Recognition of a RelE/StbE toxin by an antibody Fv

The target was a type II toxin-antitoxin mRNA interferase of the RelE/StbE family, from the Terrabacteria group: MPSYRSFVFTDTFLDSYTSRDFSAADRARFKRALRLLDEDERHPSLRLHQLQGPLAGVWSVSASDVLRITFERLDGGRKLLGVCSRHYDR

The starting binder was an antibody Fv: VH: QVQLVESGGGVVQPGRSLRLSCAASGFRLKMHFIHWVRQTTGKGLEWVAIITLVTDRKYYADSVKGRLTISRDNSKNTLYLQMNSLRVEDTALYYCARTNEGGDYDDIAFDIWGQGTMVTVSS VL: DIQMTQSPSTLSASVGDRVTITCRASQSIGSALAWYQQKPGKAPNLLIYKASTLQSGVPSRFSGSGSGTEFTLTISSLQPDDFATYYCQQSGGDFTFGQGTRVEIK

Structure prediction before any mutation:
């Protein structure tokens, strides 16, 4: 099994990741995004950015045009995974 | 169907406390950003508070900092606003509101609102 | 702290009119601007987010434009259901709302 050095998984993240709202293909995209995030969070395809305003401190990465993973930063460079979500920008 | 329902409002004297509840149905509250927003005729709409999804970090408008506390009970699918040391200027209709799912988090808007619960602080 | 100023405060119009409401931010907010409609006794209803993106289920007669500090909501042909109060809201800093524009029947 691949080892993620920087992640802390949460019940909320796992519940969202396994939600029936996501297909097997969607989950493959999430996994690829997590691998990239663990290797190099500045990878351009991730489009890493903070949420706006009072939610600064919550970070977002793209797993596809519409798929997102949120996380928060912990001491020691670890990332506390938040939620998988689908966003419709049209 | 997705719904938010606020409760716990009432008429209280200055310096007293109230606890507001926001019950979510049709979705799991632990997976969505839900805010408290209040409305008065004098100041209009005013954002009040947010709690983050996994670390439970809490952020407040300066006008309520130190007096109001947001919290969440995921097992009850309910958000709370504990209101202490209430002042006349806290008189408002209090809404909970969900961050819209159409954006990319680089802007924040509110697509689902409850009906609001009225808090009146008067002597 | 970013102040949002709406104009006009009140607008009288007839069904079929083109209606324009302006919102100004005290500093640049990029495109982080939403528009809401509110009717008496009801919660705000999201119309537009990210300055120009129409919320699902909102009629196409509503449109938004602008970036930076000046933003416009346009109703291309006012309908009876559109008499309401409209608010802008920024999220480029903290979250602040305009004071509202009431659209009344002429």
């Amino acid at each position: 099994m691949p080892s993620y050095r920087s992640f802390v998984f949460t019940d909320t993240f796992l519940d969202s990741y396994t939600s029936r709202d996501f297909s097997a293909a969607d989950r493959a995209r999430f996994k690829r995004a997590l691998r990239l995030l663990d290797e190099d969070e500045r990878h351009p395809s991730l489009r890493l950015h903070q949420l706006q305003g009072p939610l600064a401190g919550v970070w977002s990465v793209s797993a596809s045009d519409v798929l997102r993973i949120t996380f928060e930063r912990l001491d020691g460079g670890r990332k506390l995974l938040g939620v998988c979500s689908r966003h419709y920008d049209r | 169907q997705v719904q938010l329902v606020e409760s716990g409002g009432g008429v209280v004297q200055p310096g007293r406390s109230l606890r507001l509840s926001c019950a979510a149905s049709g979705f799991r509250l632990k997976m969505h950003f839900i805010h408290w927003v209040r409305q008065t005729t004098g100041k209009g709409l005013e954002w009040v508070a947010i709690i983050t999804l996994v670390t439970d970090r809490k952020y407040y408008a300066d006008s309520v900092k130190g007096r109001l506390t947001i919290s969440r009970d995921n097992s009850k699918n309910t958000l709370y606003l504990q209101m202490n040391s209430l002042r006349v200027e806290d008189t408002a209709l209090y809404y909970c509101a969900r961050t819209n799912e159409g954006g990319d988090y680089d802007d924040i808007a509110f697509d689902i609102w409850g009906q609001g619960t009225m808090v009146t602080v008067s002597s | 702290d970013i102040q949002m100023t709406q104009s006009p405060s009140t607008l009288s119009a007839s069904v079929g009119d083109r209606v324009t409401i302006t919102c100004r931010a005290s500093q640049s907010i990029g495109s982080a601007l939403a528009w809401y409609q509110q009717k008496p006794g009801k919660a705000p209803n999201l119309l537009i987010y990210k300055a120009s993106t129409l919320q699902s289920g909102v009629p196409s007669r509503f449109s938004g434009s602008g970036s930076g500090t000046e933003f416009t909501l346009t109703i291309s042909s006012l309908q009876p259901d559109d008499f309401a109060t409209y608010y802008c809201q920024q999220s480029g800093g903290d979250f602040t709302f305009g004071q509202g524009t009431r659209v009344e029947i002429k």

Binder residues carry the prefix H: or L: for the heavy or light chain, and target residues have none. Numbering is sequential along each chain.

The site combined a helical patch at Thr12, Asp15 and Ser16, a strand surface around Glu72 and Leu80, a largely nonpolar loop from Leu51 to Leu55, and a polar region around His49, Arg68 and His87. The heavy chain supplied most of the contacts. All structures and binding effects described here were computed, and none was measured experimentally.

The first candidate combined H:Thr52Val and H:Val54Ala in CDR-H2. The threonine had rested against Val58, and the valine against Thr10, Thr12, Leu80 and Gly82. The pair was predicted to bind more weakly than the starting design. H:Val52 still met Val58, but H:Ala54 reached only Leu80, suggesting that the shorter side chain left the patch underfilled.

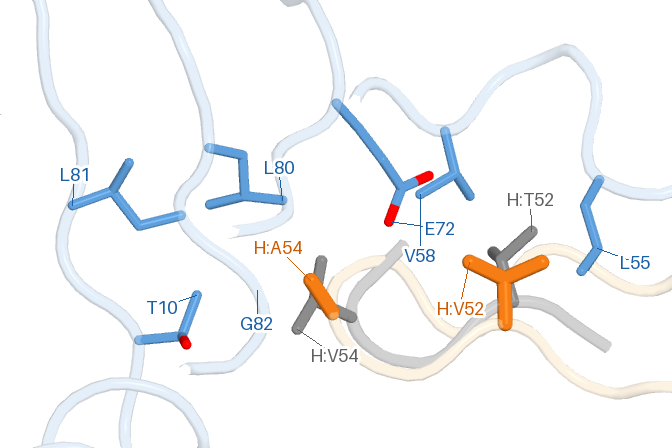
H:Val54Ala and H:Thr52Val near Thr10, Val58 and Leu80, with old side chains gray, new ones orange and target residues blue. These views use one predicted model apiece and draw its polar contacts as dashes; the text follows the consensus of the predictions, so the two can differ.

In the same loop, H:Leu53Arg and H:Val54Gln replaced that valine and the leucine touching Val83. Predicted affinity was far lower. Neither new residue could be placed reliably, so a mismatch between long polar side chains and this nonpolar surface remained only a plausible explanation.

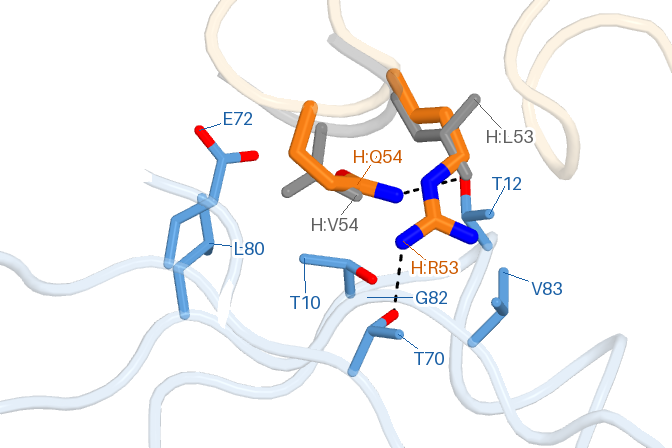
H:Leu53Arg and H:Val54Gln near Thr10, Leu80 and Val83.

H:Gly102Ile added a branched side chain in CDR-H3, where glycine had only grazed Tyr88 and Asp89. It was strongly disfavored by the calculation. No dependable binding geometry emerged; the loop may have needed glycine's small size or backbone freedom.

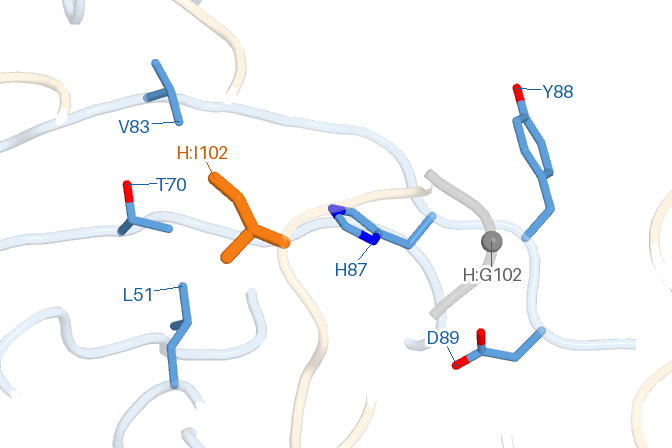
H:Gly102Ile laid onto the earlier design's pose, near His87, Tyr88 and Asp89.

In CDR-H1, H:Met31Phe replaced a methionine lying against Asp15, Ser16 and Val83. This candidate was predicted to bind much more tightly and became the current lead. The ring covered Thr12, Asp15 and Ser16, probably offering the helix a broader, more rigid surface. Elsewhere, H:Asp104 gained a salt bridge to Arg47.

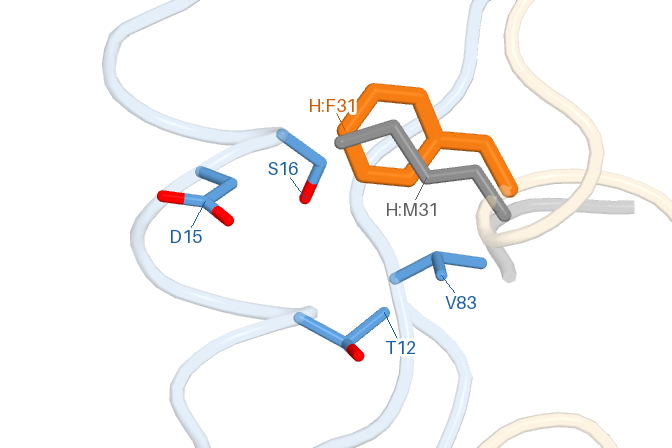
H:Met31Phe beside Thr12, Asp15, Ser16 and Val83.

H:Arg57Lys was paired with H:Thr99Ala. The CDR-H2 arginine had formed a salt bridge with Glu72, while the CDR-H3 threonine had no persistent target contact. The candidate underperformed the current lead in silico by a wide margin. Lysine kept the bridge, but backbone hydrogen bonds from H:Glu101 to Tyr88 and H:Asp106 to Gln52 disappeared. CDR-H3 may have shifted, though neither mutation could be blamed separately.

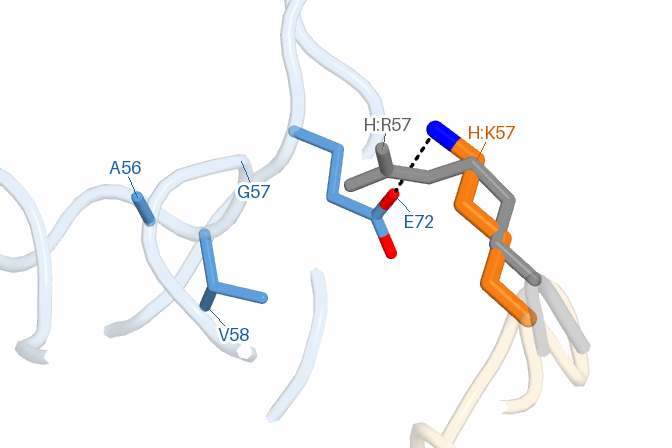
H:Arg57Lys near Val58 and Glu72.

H:Gly103Arg altered a CDR-H3 glycine whose backbone hydrogen-bonded to His87. The mutation was predicted to destabilize the complex. Arginine reached Asp65 and Asp89 but brought its positive charge close to Arg68, and the bridge from H:Asp104 to Arg47 was lost. Repulsion or loop distortion could have outweighed the new contacts.

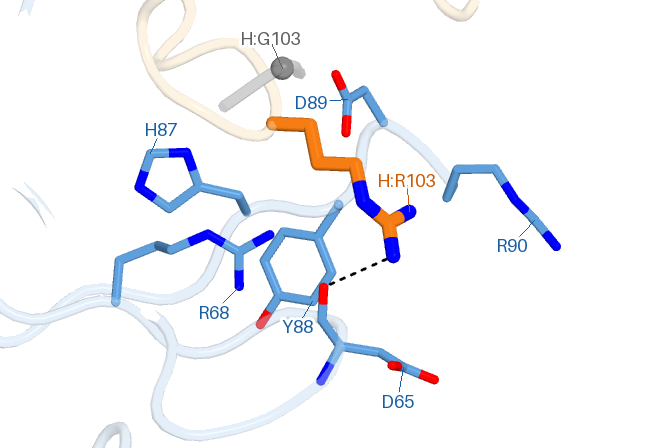
H:Gly103Arg among Asp65, Arg68, His87 and Asp89.

The next candidate joined H:Gly103Arg to H:Asp104Ser, removing an aspartate that had paired with Arg47 and Arg68. It was predicted to bind far more weakly than the current lead. H:Arg103 formed a salt bridge with Asp89, but the serine scarcely reached His49 and Arg68. The larger penalty than with H:Gly103Arg alone suggested that this basic patch preferred an acidic partner.

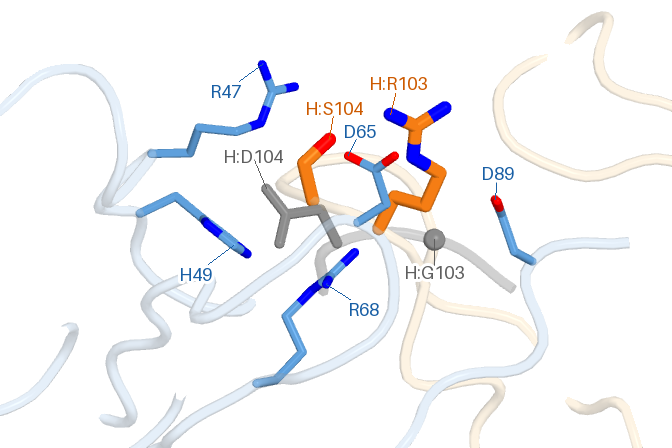
H:Gly103Arg and H:Asp104Ser near Arg47, Arg68 and Asp89, with the old binder laid onto the new pose.

H:Tyr105Asn removed a CDR-H3 ring that had contacted Leu51, Thr70 and His87 and hydrogen-bonded to that histidine. Predicted affinity was lower. Asparagine instead touched His49 and bonded to Arg68, while its neighbors lost bonds to Arg47, His49 and His87. The ring had probably both covered target surface and braced the loop.

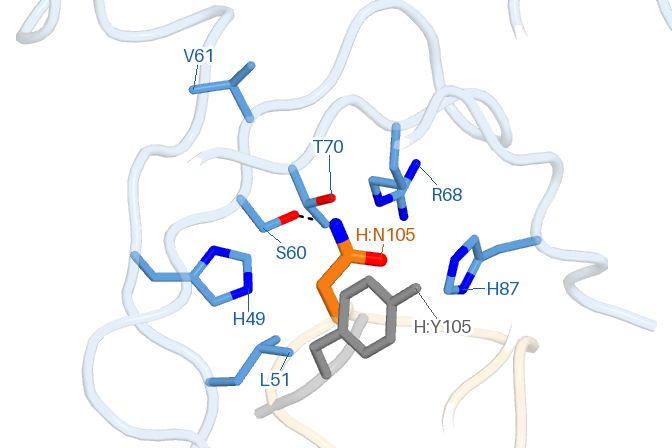
H:Tyr105Asn near His49, Leu51, Arg68 and His87.

H:Asn100Phe and L:Asp94Tyr changed CDR-H3 and CDR-L3 together. The asparagine had made no lasting target contact, and the aspartate had only brushed Pro54. The pair was favored by the calculation and joined H:Met31Phe in the current lead. L:Tyr94 settled against Pro54, as did H:Ile50, while H:Phe100 still lacked a steady partner. Aromatic rings pack well on proline, which could explain the gain, although the mutations were not tested apart.

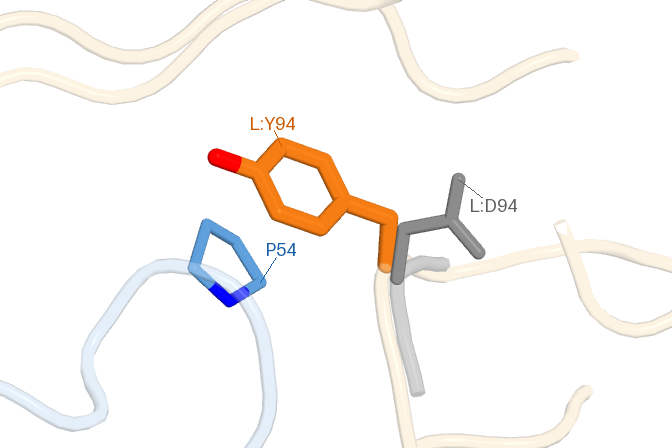
L:Asp94Tyr beside Pro54.

H:Ile108Glu placed a charge where a CDR-H3 isoleucine had leaned on Gln52. It was predicted to destabilize the complex severely. Glutamate hardly engaged Gln52, and H:Phe31 lost a contact with Val83 present in the current lead. The carboxylate apparently gave up packing without finding a compensating charge.

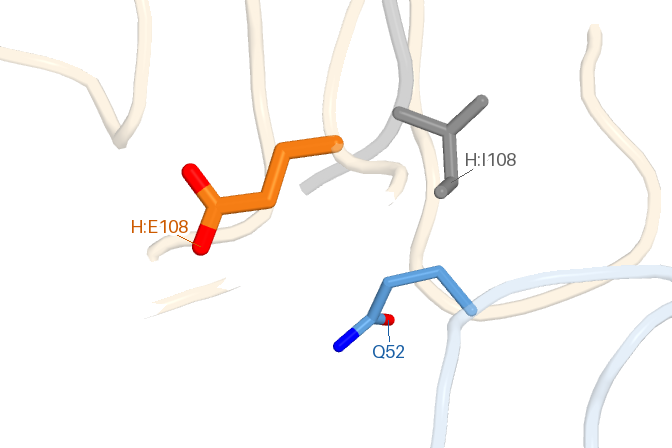
H:Ile108Glu beside Gln52.

H:Glu101Leu was then combined with H:Gly103Arg. Both original CDR-H3 residues had bonded to His87 through their backbones, and the glutamate also to the backbone of Tyr88. The candidate underperformed in silico. Leucine contacted Leu51 and His87, and arginine paired with Asp89, but H:Asp104 lost its backbone bond to His49. The result was consistent with a preference for glycine at H:103, without isolating the leucine's effect.

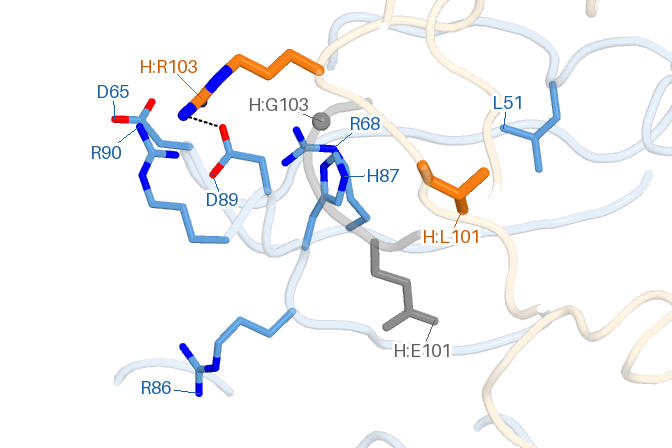
H:Glu101Leu and H:Gly103Arg near Leu51, His87 and Asp89.

H:Ile108Tyr exchanged the isoleucine against Gln52 for an aromatic residue. Predicted affinity was much lower. Tyrosine merely skimmed Leu55, and H:Glu101 lost its packing on His87 and its bond to Tyr88. Taken with the glutamate result, this suggested that a compact aliphatic side chain fitted best.

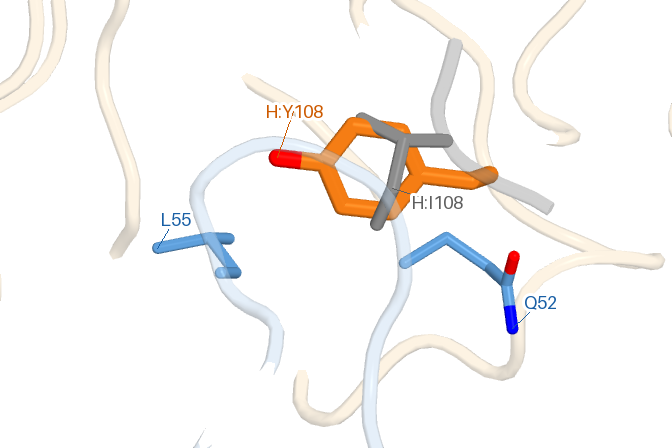
H:Ile108Tyr near Gln52 and Leu55.

Another candidate paired H:Glu101Leu, beside His87 and Tyr88, with L:Phe95Tyr, whose original CDR-L3 ring had rested on Pro54. It was predicted to bind more tightly, and both mutations entered the current lead. L:Tyr95 lay along Gln52, Gly53 and Pro54 and hydrogen-bonded to the Gln52 backbone. H:Leu101 kept the backbone bond to His87, while H:Asp104 lost its bridge to Arg68 and, like H:Tyr105, packed against Arg47. The added hydroxyl plausibly anchored the target loop, but the leucine may also have contributed.

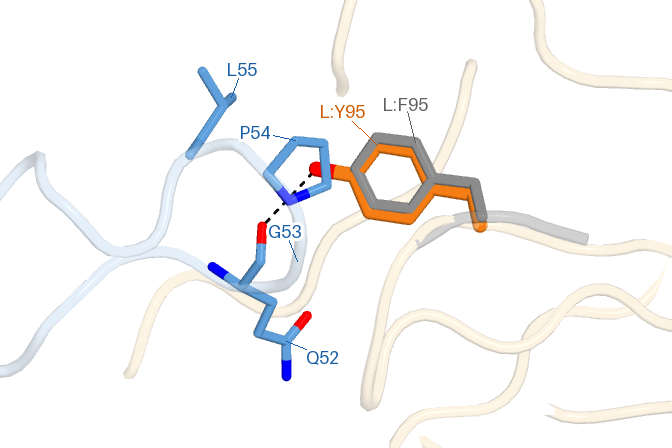
L:Phe95Tyr beside Gln52, Gly53 and Pro54.

H:Tyr105Ser and H:Ile108Gln replaced the ring now lying against Arg47 and His49 and the isoleucine against Gln52. The calculation disfavored the pair. Serine kept a backbone hydrogen bond to His49, and glutamine bonded to the Gln52 backbone, but both positions lost their packing. Hydrogen bonds alone seemed a poor substitute.

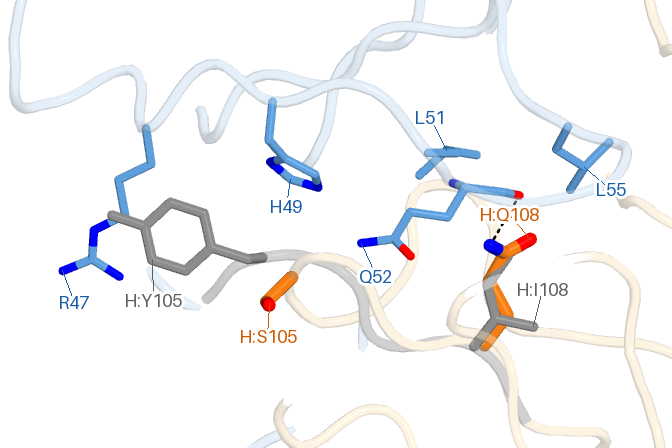
H:Tyr105Ser and H:Ile108Gln near Arg47, His49 and Gln52.

H:Asp111Pro changed a residue at the base of CDR-H3 with no sustained target contact. The candidate was predicted to bind more weakly. Proline likewise stayed off the target, and the contacts did not explain the loss; a constraint on the loop's backbone was one possibility.

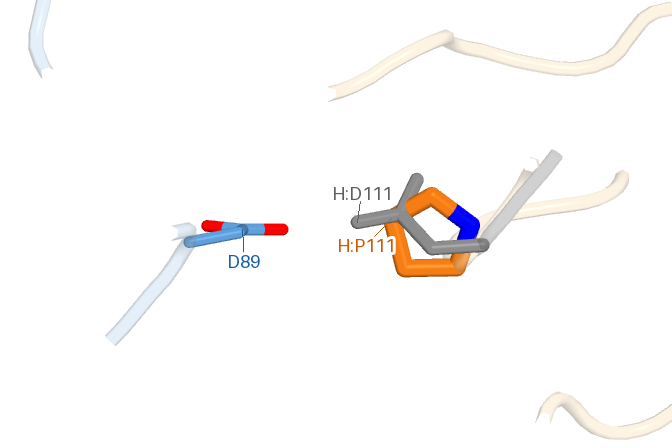
H:Asp111Pro shown with Asp89.

The best design carried H:Met31Phe, H:Asn100Phe, H:Glu101Leu, L:Asp94Tyr and L:Phe95Tyr, and its predicted affinity was far higher than that of the starting Fv: VH: QVQLVESGGGVVQPGRSLRLSCAASGFRLKFHFIHWVRQTTGKGLEWVAIITLVTDRKYYADSVKGRLTISRDNSKNTLYLQMNSLRVEDTALYYCARTFLGGDYDDIAFDIWGQGTMVTVSS VL: DIQMTQSPSTLSASVGDRVTITCRASQSIGSALAWYQQKPGKAPNLLIYKASTLQSGVPSRFSGSGSGTEFTLTISSLQPDDFATYYCQQSGGYYTFGQGTRVEIK

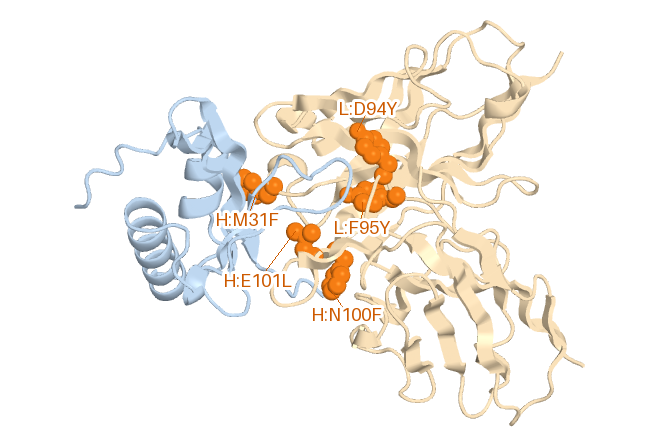
The final complex, with the target pale blue, the binder pale orange and the mutated side chains as orange spheres.

Against this target, the predictions favored aromatic packing on the helix and on the loop around Pro54. Phenylalanine at H:31 was the clearest single gain, while tyrosines at L:94 and L:95 each came in a favored pair. The modelled interface also relied on nonpolar H:Leu53 and H:Val54 against the strands, an aromatic ring at H:105 and isoleucine at H:108. Acidic H:Asp104 and H:Asp106 complemented Arg47 and Arg68, respectively.

The predictions argued against bulky replacements for the glycines at H:102 and H:103, small polar residues at H:105, and charged or aromatic ones at H:108. Candidates that shortened H:Val54, made the CDR-H2 tip polar, neutralized H:Asp104 or put proline at H:111 were also disfavored. New polar contacts were best added with the existing packing left largely intact.